# Fitting a minibinder to Immunity protein 50

A surface that mixes oily and charged groups poses a chemical problem: a binder has to cover the former without stripping the latter of water and leaving them unpaired. This site on the bacterial Immunity protein 50 is such a surface, with phenylalanines and leucines set among acids, amides and arginines on its loops and strands.

Target sequence: MKYIAQIIEFNEDLEFILKIKVRNEILEVFSSSIPSCIDLKKNYLIDLEATIFDNYLIEKIHYPHQIKQIDNSLRYEIIGYLKEGKIDVNGLIFEDDILNRDFFYLDNNTVKWTIDRINADFDDRD

Starting sequence of the 64-residue minibinder: SKTELILRSLVFYNMHLDPSIGQQFKFLLDRGASLEEFEELAKKHSEKVQKAYQKFKKKIEENQ

Predicted structure:
């Protein structure tokens, strides 16, 4: 899934970490494909992906959809609609094959999904 | 805890830089080591590792 994003903050001392604005969200993300020449006024084409390193935390919930950074860490709590291995939170879609394989019983429900970080992949690295 | 979550992010950041460095930080995290122990470990590594530690430490301090 491709999105239009702006880079709103980048710290050279913390390589690979940046803040982006995408749709109505401000996200602190990890990227190994950050453009070599960052332009804060440019619209970038990106892909978003969720990463979970060890503990897979997901449960059914009745709560408004939101994507929320946990305690200034890189972790996110995503409350969105799960369907066919995709979680939709206000038009941001995160997908993982494990959702279909191991959590199909949650399909067609609002879920709370806790991830370790959001990865952004920039199409144009220049 | 807030501190633990931020230190977990530091661990995975260092895993990306160098898995052997990341594993050393993970060992400290898993045993519930203090921030001073994390700082002492960072001092044994490159300036890049030390600067990253200081940025994550700042994140911890901003949530106190």
């Amino acid at each position: 899934m491709k999105y239009i994003a702006q880079i709103i903050e980048f710290n050279e001392d913390l390589e690979f970490i940046l803040k982006i604005k995408v749709r109505n969200e401000i996200l602190e993300v990890f990227s190994s494909s950050i453009p070599s020449c960052i332009d804060l006024k440019k619209n970038y084409l990106i892909d978003l992906e969720a990463t979970i390193f060890d503990n897979y935390l997901i449960e059914k919930i009745h709560y408004p959809h939101q994507i929320k950074q946990i305690d200034n860490s890189l972790r996110y709590e995503i409350i969105g609609y799960l369907k066919e291995g995709k979680i939709d939170v206000n038009g941001l879609i995160f997908e993982d094959d494990i959702l279909n394989r191991d959590f199909f019983y949650l399909d067609n429900n609002t879920v709370k999904w806790t991830i370790d970080r959001i990865n952004a992949d920039f199409d144009d690295r220049d | 805890s807030k501190t633990e979550l931020i230190l977990r992010s530091l661990v995975f950041y260092n895993m990306h830089l160098d898995p052997s460095i990341g594993q050393q930080f993970k060992f400290l995290l898993d045993r519930g080591a203090s921030l001073e122990e994390f700082e002492e470990l960072a001092k044994k590594h490159s300036e890049k590792v030390q600067k990253a530690y200081q940025k994550f430490k700042k994140k911890i301090e901003e949530n106190q």

All structures and outcomes here come from comparing computed models, and none is measured. Each mutant is made from, and judged against, the best design so far, called the parent.

## Helix 1 and the target's phenylalanines

The first mutation, F12M, replaces a ring on binder helix 1 that rests against target F53. Predicted affinity is essentially unchanged, and the parent stays. Methionine also reaches F53, so a long, flexible hydrophobic chain can apparently stand in for the ring.

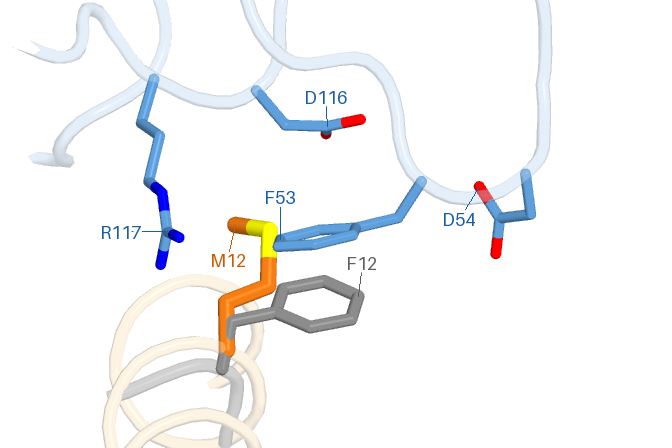
F12M near target F53, D54, D116 and R117, with the old side chain in gray, the new one in orange and target residues in blue. Only one of the repeated predictions is pictured each time, with dashes for its possible hydrogen bonds; only those that persist from model to model count as bonds in the text.

H16D puts an acid in place of the binder histidine lying against target F16 and F30. The mutant is expected to be a weaker binder, so H16 is retained. The model cannot place it reliably, but a short, charged side chain is plausibly a poor partner for aromatic rings.

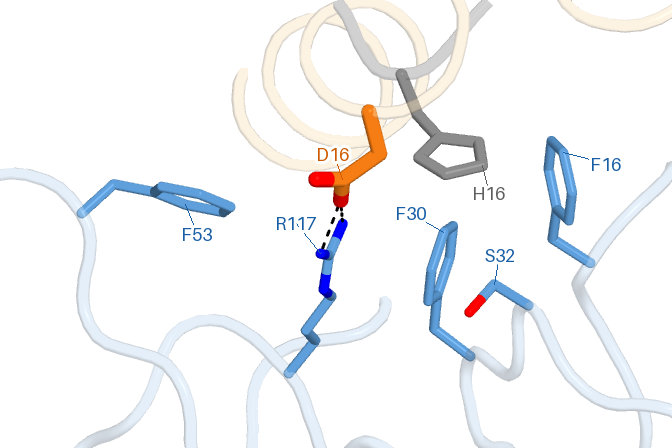
H16D with target F16, F30, S32, F53 and R117.

F12V trades the binder ring that touches target F53 for a small, branched side chain. Predicted affinity decreases, and the mutation is dropped. No dependable structure emerges. Since methionine is tolerated, valine probably lacks the reach, and it is also less comfortable in a helix.

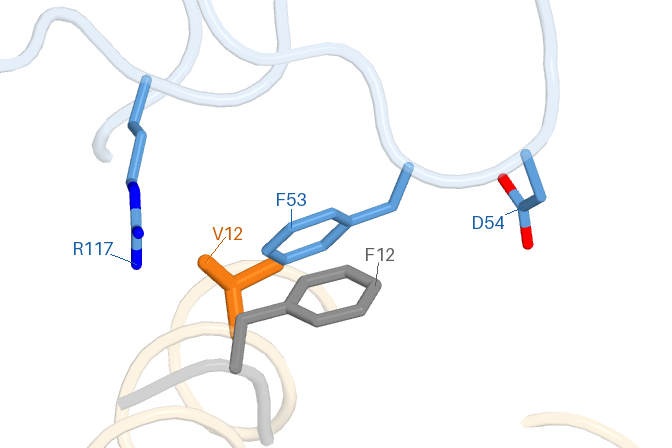
F12V with target F53, D54 and R117.

F12Y adds a hydroxyl to that same ring beside target F53. This mutant is expected to be a stronger binder and becomes the parent. Y12 keeps the F53 contact and hydrogen-bonds to target D54, while binder L5 eases away from target D71. The gain likely arises because tyrosine serves both an aromatic neighbor and an acidic one.

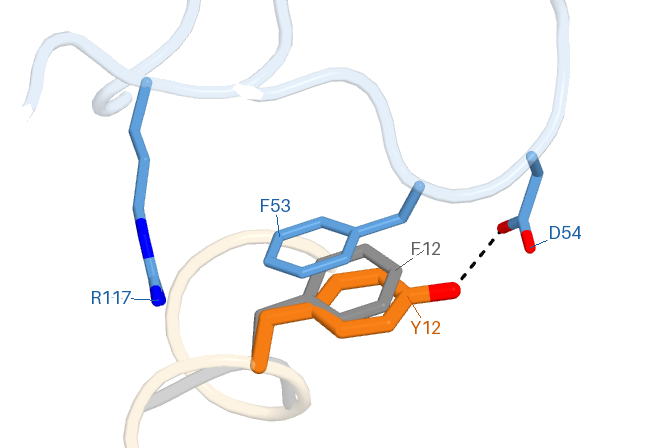
F12Y with target F53, D54 and R117.

## Around target L14

On binder helix 4, F56N substitutes a small amide for a ring that leans on target L14. Predicted affinity decreases sharply, and F56 stays. The mutant's placement is uncertain, so the cause can only be inferred: asparagine offers little hydrophobic surface to the target and may also unsettle the binder's own fold.

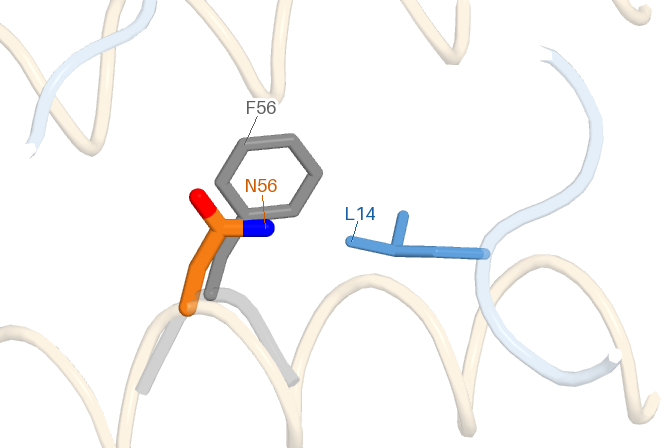
F56N laid onto the parent's pose, with target L14.

Binder Y13 lies against target L14, F16 and I17 and hydrogen-bonds to the backbone of target E15. With Y13R, the design is expected to be a much weaker binder and is set aside. There is no trustworthy complex to inspect. Arginine can donate hydrogen bonds, but its charged tip presumably cannot replace a ring among hydrophobic side chains.

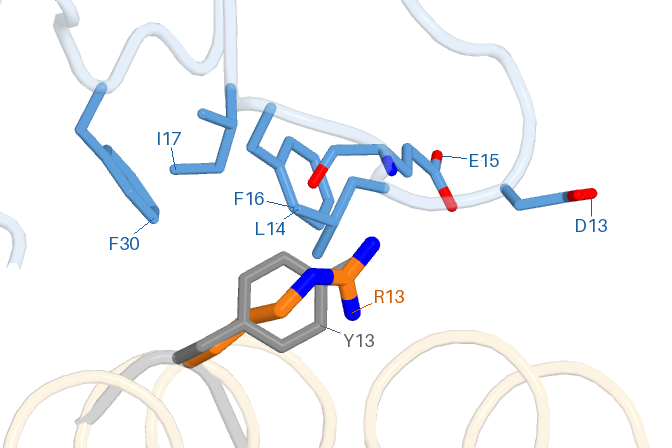
Y13R laid onto the parent's pose, with target D13, L14, E15, F16, I17 and F30.

## The start of helix 1 and target D71

L5N places an amide where the binder's leucine only grazes target I70, D71, S73 and R75. Predicted affinity increases greatly, and the mutation is carried forward alongside F12Y. N5 hydrogen-bonds to D71 and R75 and rests against the latter. Elsewhere, binder R8 settles against target R75 and binder K26 forms a salt bridge with target D54, while binder K51 and K55 lose touch with target D13 and N11, respectively. An amide both donates and accepts hydrogen bonds, which probably suits this loop of mixed charge better than leucine does.

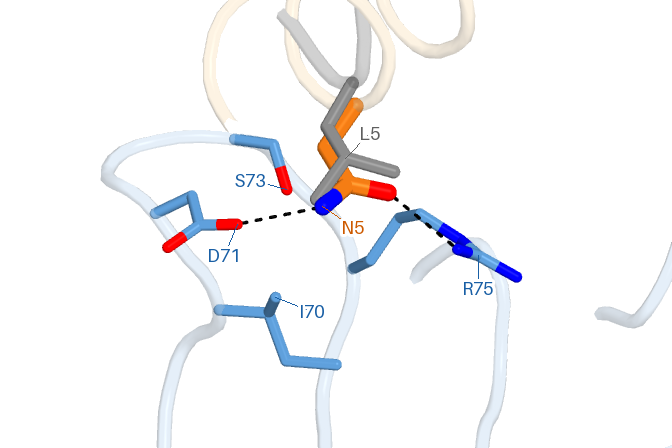
L5N with target I70, D71, S73 and R75.

N5W exchanges that amide, bonded to target D71 and R75, for a large indole. The mutant is expected to be a far weaker binder, so N5 remains. Tryptophan touches both residues but hydrogen-bonds to neither. Binder R8 leaves target R75, and the bridge from binder K26 to target D54 disappears. Together with the leucine result, this suggests that polar pairing matters more here than bulk.

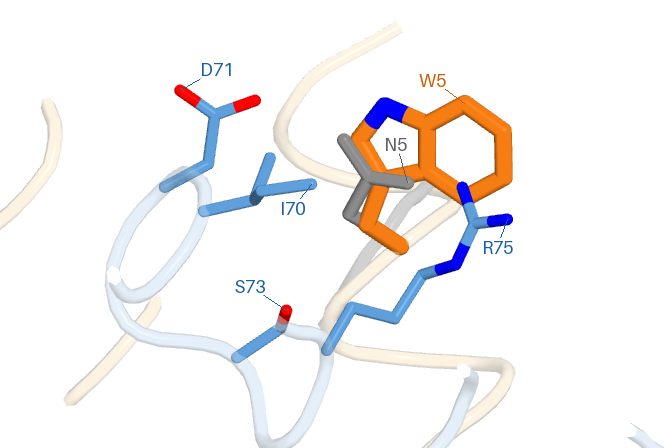
N5W with target I70, D71, S73 and R75.

K2R swaps one positive side chain for another where the binder meets target D71. Predicted affinity holds about level, and the parent keeps K2. Arginine makes the same contact without a new salt bridge, so its larger head seems to add little.

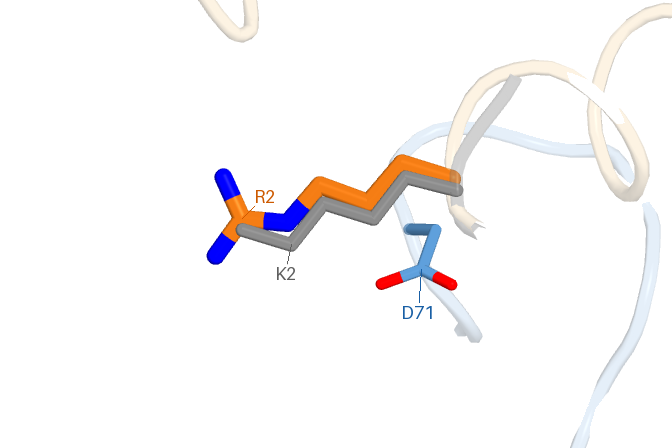
K2R with target D71.

## The middle of helix 1 and target F16

Y13E introduces an acid at the binder tyrosine that now contacts target L14, E15, F16 and I17 and bonds to the E15 backbone. Predicted affinity decreases steeply, and the mutant is discarded. Its binding geometry is unresolved. Glutamate would lack both the ring and the hydrogen-bond donor, and it might be repelled by E15.

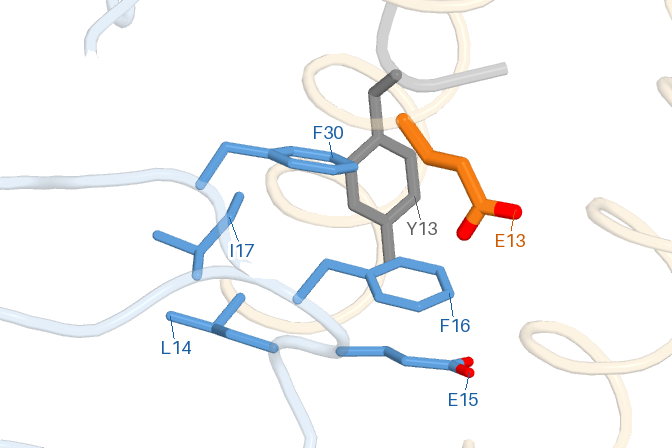
Y13E with target L14, E15, F16, I17 and F30.

One helical turn along, L17E changes a binder leucine that only brushes target F16. The result is expected to be a much weaker binder, and L17 stays. The model settles on no reliable arrangement, and the light original contact does not explain so large a loss. One possibility is the cost of holding a charge beside the hydrophobic patch.

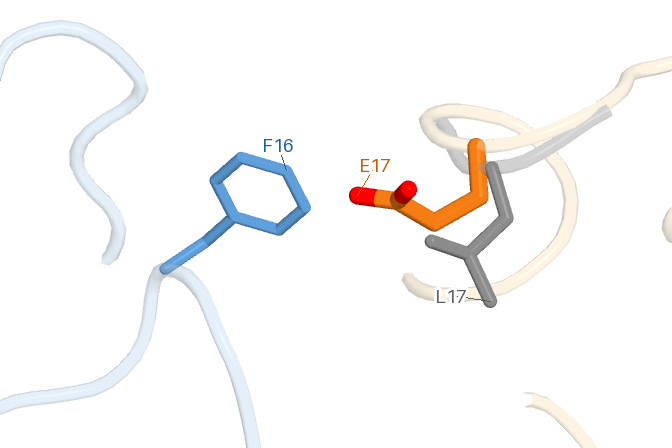
L17E laid onto the parent's pose, with target F16.

Y13R is now made in the parent carrying N5, where the tyrosine still contacts target L14 through I17. Predicted affinity again decreases greatly, leaving the parent unchanged. Once more the complex is uncertain. Better pairing near target D71 evidently does not compensate for this substitution.

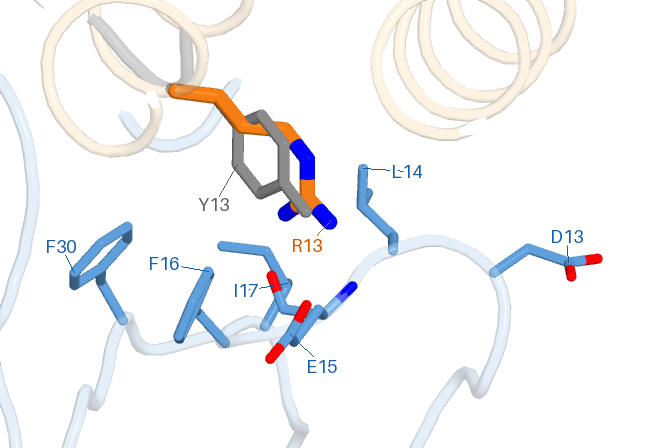
Y13R laid onto the current parent's pose, with target D13, L14, E15, F16, I17 and F30.

## Helices 4 and 1 along target D13 to I17

Binder K55, on helix 4, touches target D13 and L14 and forms a salt bridge with D13. K55Y replaces it with an uncharged aromatic residue. This mutant is expected to be a much stronger binder and becomes the parent. Y55 gives up D13, lies against target L14 and I17, and hydrogen-bonds to target E28.

Its neighbors adjust too. Binder Y13 gains target F30 and stops packing against E15, binder L17 closes on target F16, binder K59 bonds to the backbone of target N72, and binder F56 leaves target L14. Covering hydrophobic surface while pairing a hydroxyl is probably worth more than the salt bridge, for which water competes.

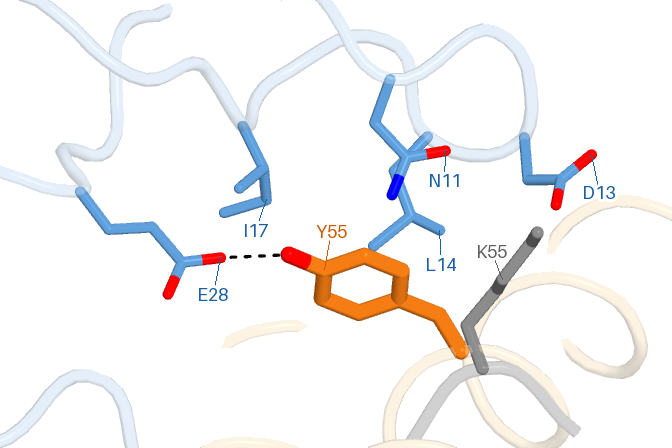
K55Y with target N11, D13, L14, I17 and E28.

L17V shortens the binder side chain now resting on target F16. Predicted affinity is about the same, and the parent retains leucine. Valine still reaches F16. Compared with the glutamate result, this suggests that nonpolar character matters more at this position than exact size.

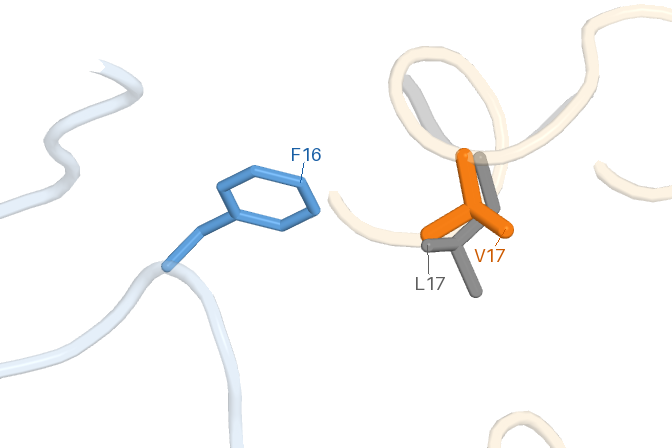
L17V with target F16.

Y55L puts an aliphatic side chain in place of the binder ring that covers target L14 and I17 and bonds to E28. The mutant is expected to be a weaker binder, so Y55 is kept. Leucine touches target D13 and L14 but misses I17 and E28. Binder F56 regains L14, while binder Y13 loses target F30 and binder K59 loses hydrogen bonds to target N72. Hydrophobicity alone thus seems insufficient, although this mutation cannot separate the value of the ring from that of its hydroxyl.

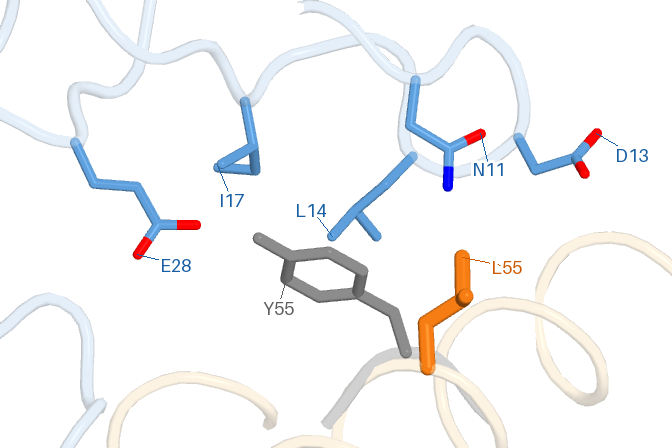
Y55L with target N11, D13, L14, I17 and E28.

## The end of helix 4 and target N72

E62A trims a binder glutamate that hydrogen-bonds to target N72. Predicted affinity scarcely moves, and the parent stands. Alanine makes only glancing contact with N72, and binder I6 no longer sits against that residue. The lost bond may be worth little because water can replace it.

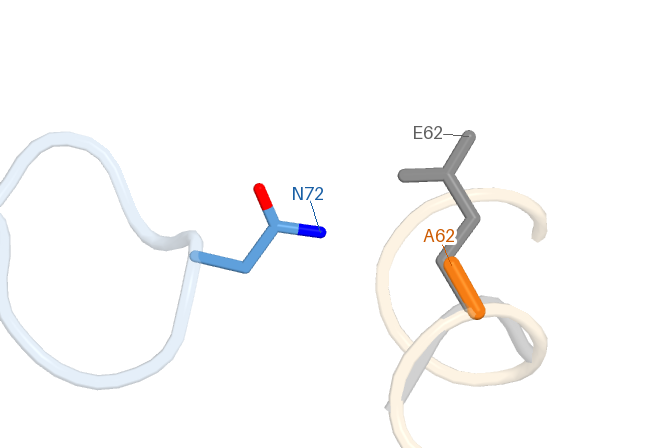
E62A with target N72.

## The whole interface

The best design in the series carries L5N, F12Y and K55Y. Its interface is modelled with confidence, and it is expected to be a far stronger binder than the start.

Final sequence: SKTENILRSLVYYNMHLDPSIGQQFKFLLDRGASLEEFEELAKKHSEKVQKAYQYFKKKIEENQ

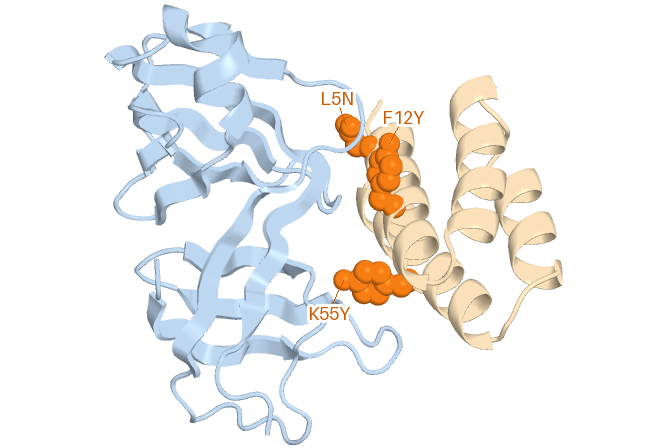
The final complex, with the target in pale blue, the binder in pale orange and the side chains from L5N, F12Y and K55Y as orange spheres.

The predictions favor a binder that covers the target's hydrophobic residues while pairing with the polar groups beside them. Tyrosine does both at binder position 12 (target F53 and D54), position 13 (the patch around target F16 and the E15 backbone) and position 55 (target L14, I17 and E28). Binder position 5 does best with a small amide that links target D71 and R75. The models also favor keeping binder H16 and F56, with a nonpolar residue at 17, whereas positions 2 and 62 tolerate the changes tried.

On the same predictions, the binder residues to avoid are a charged one at 13, an acid at 16 or 17, valine at 12, bulky hydrophobic ones at 5, lysine or leucine in place of Y55, and a small amide at 56.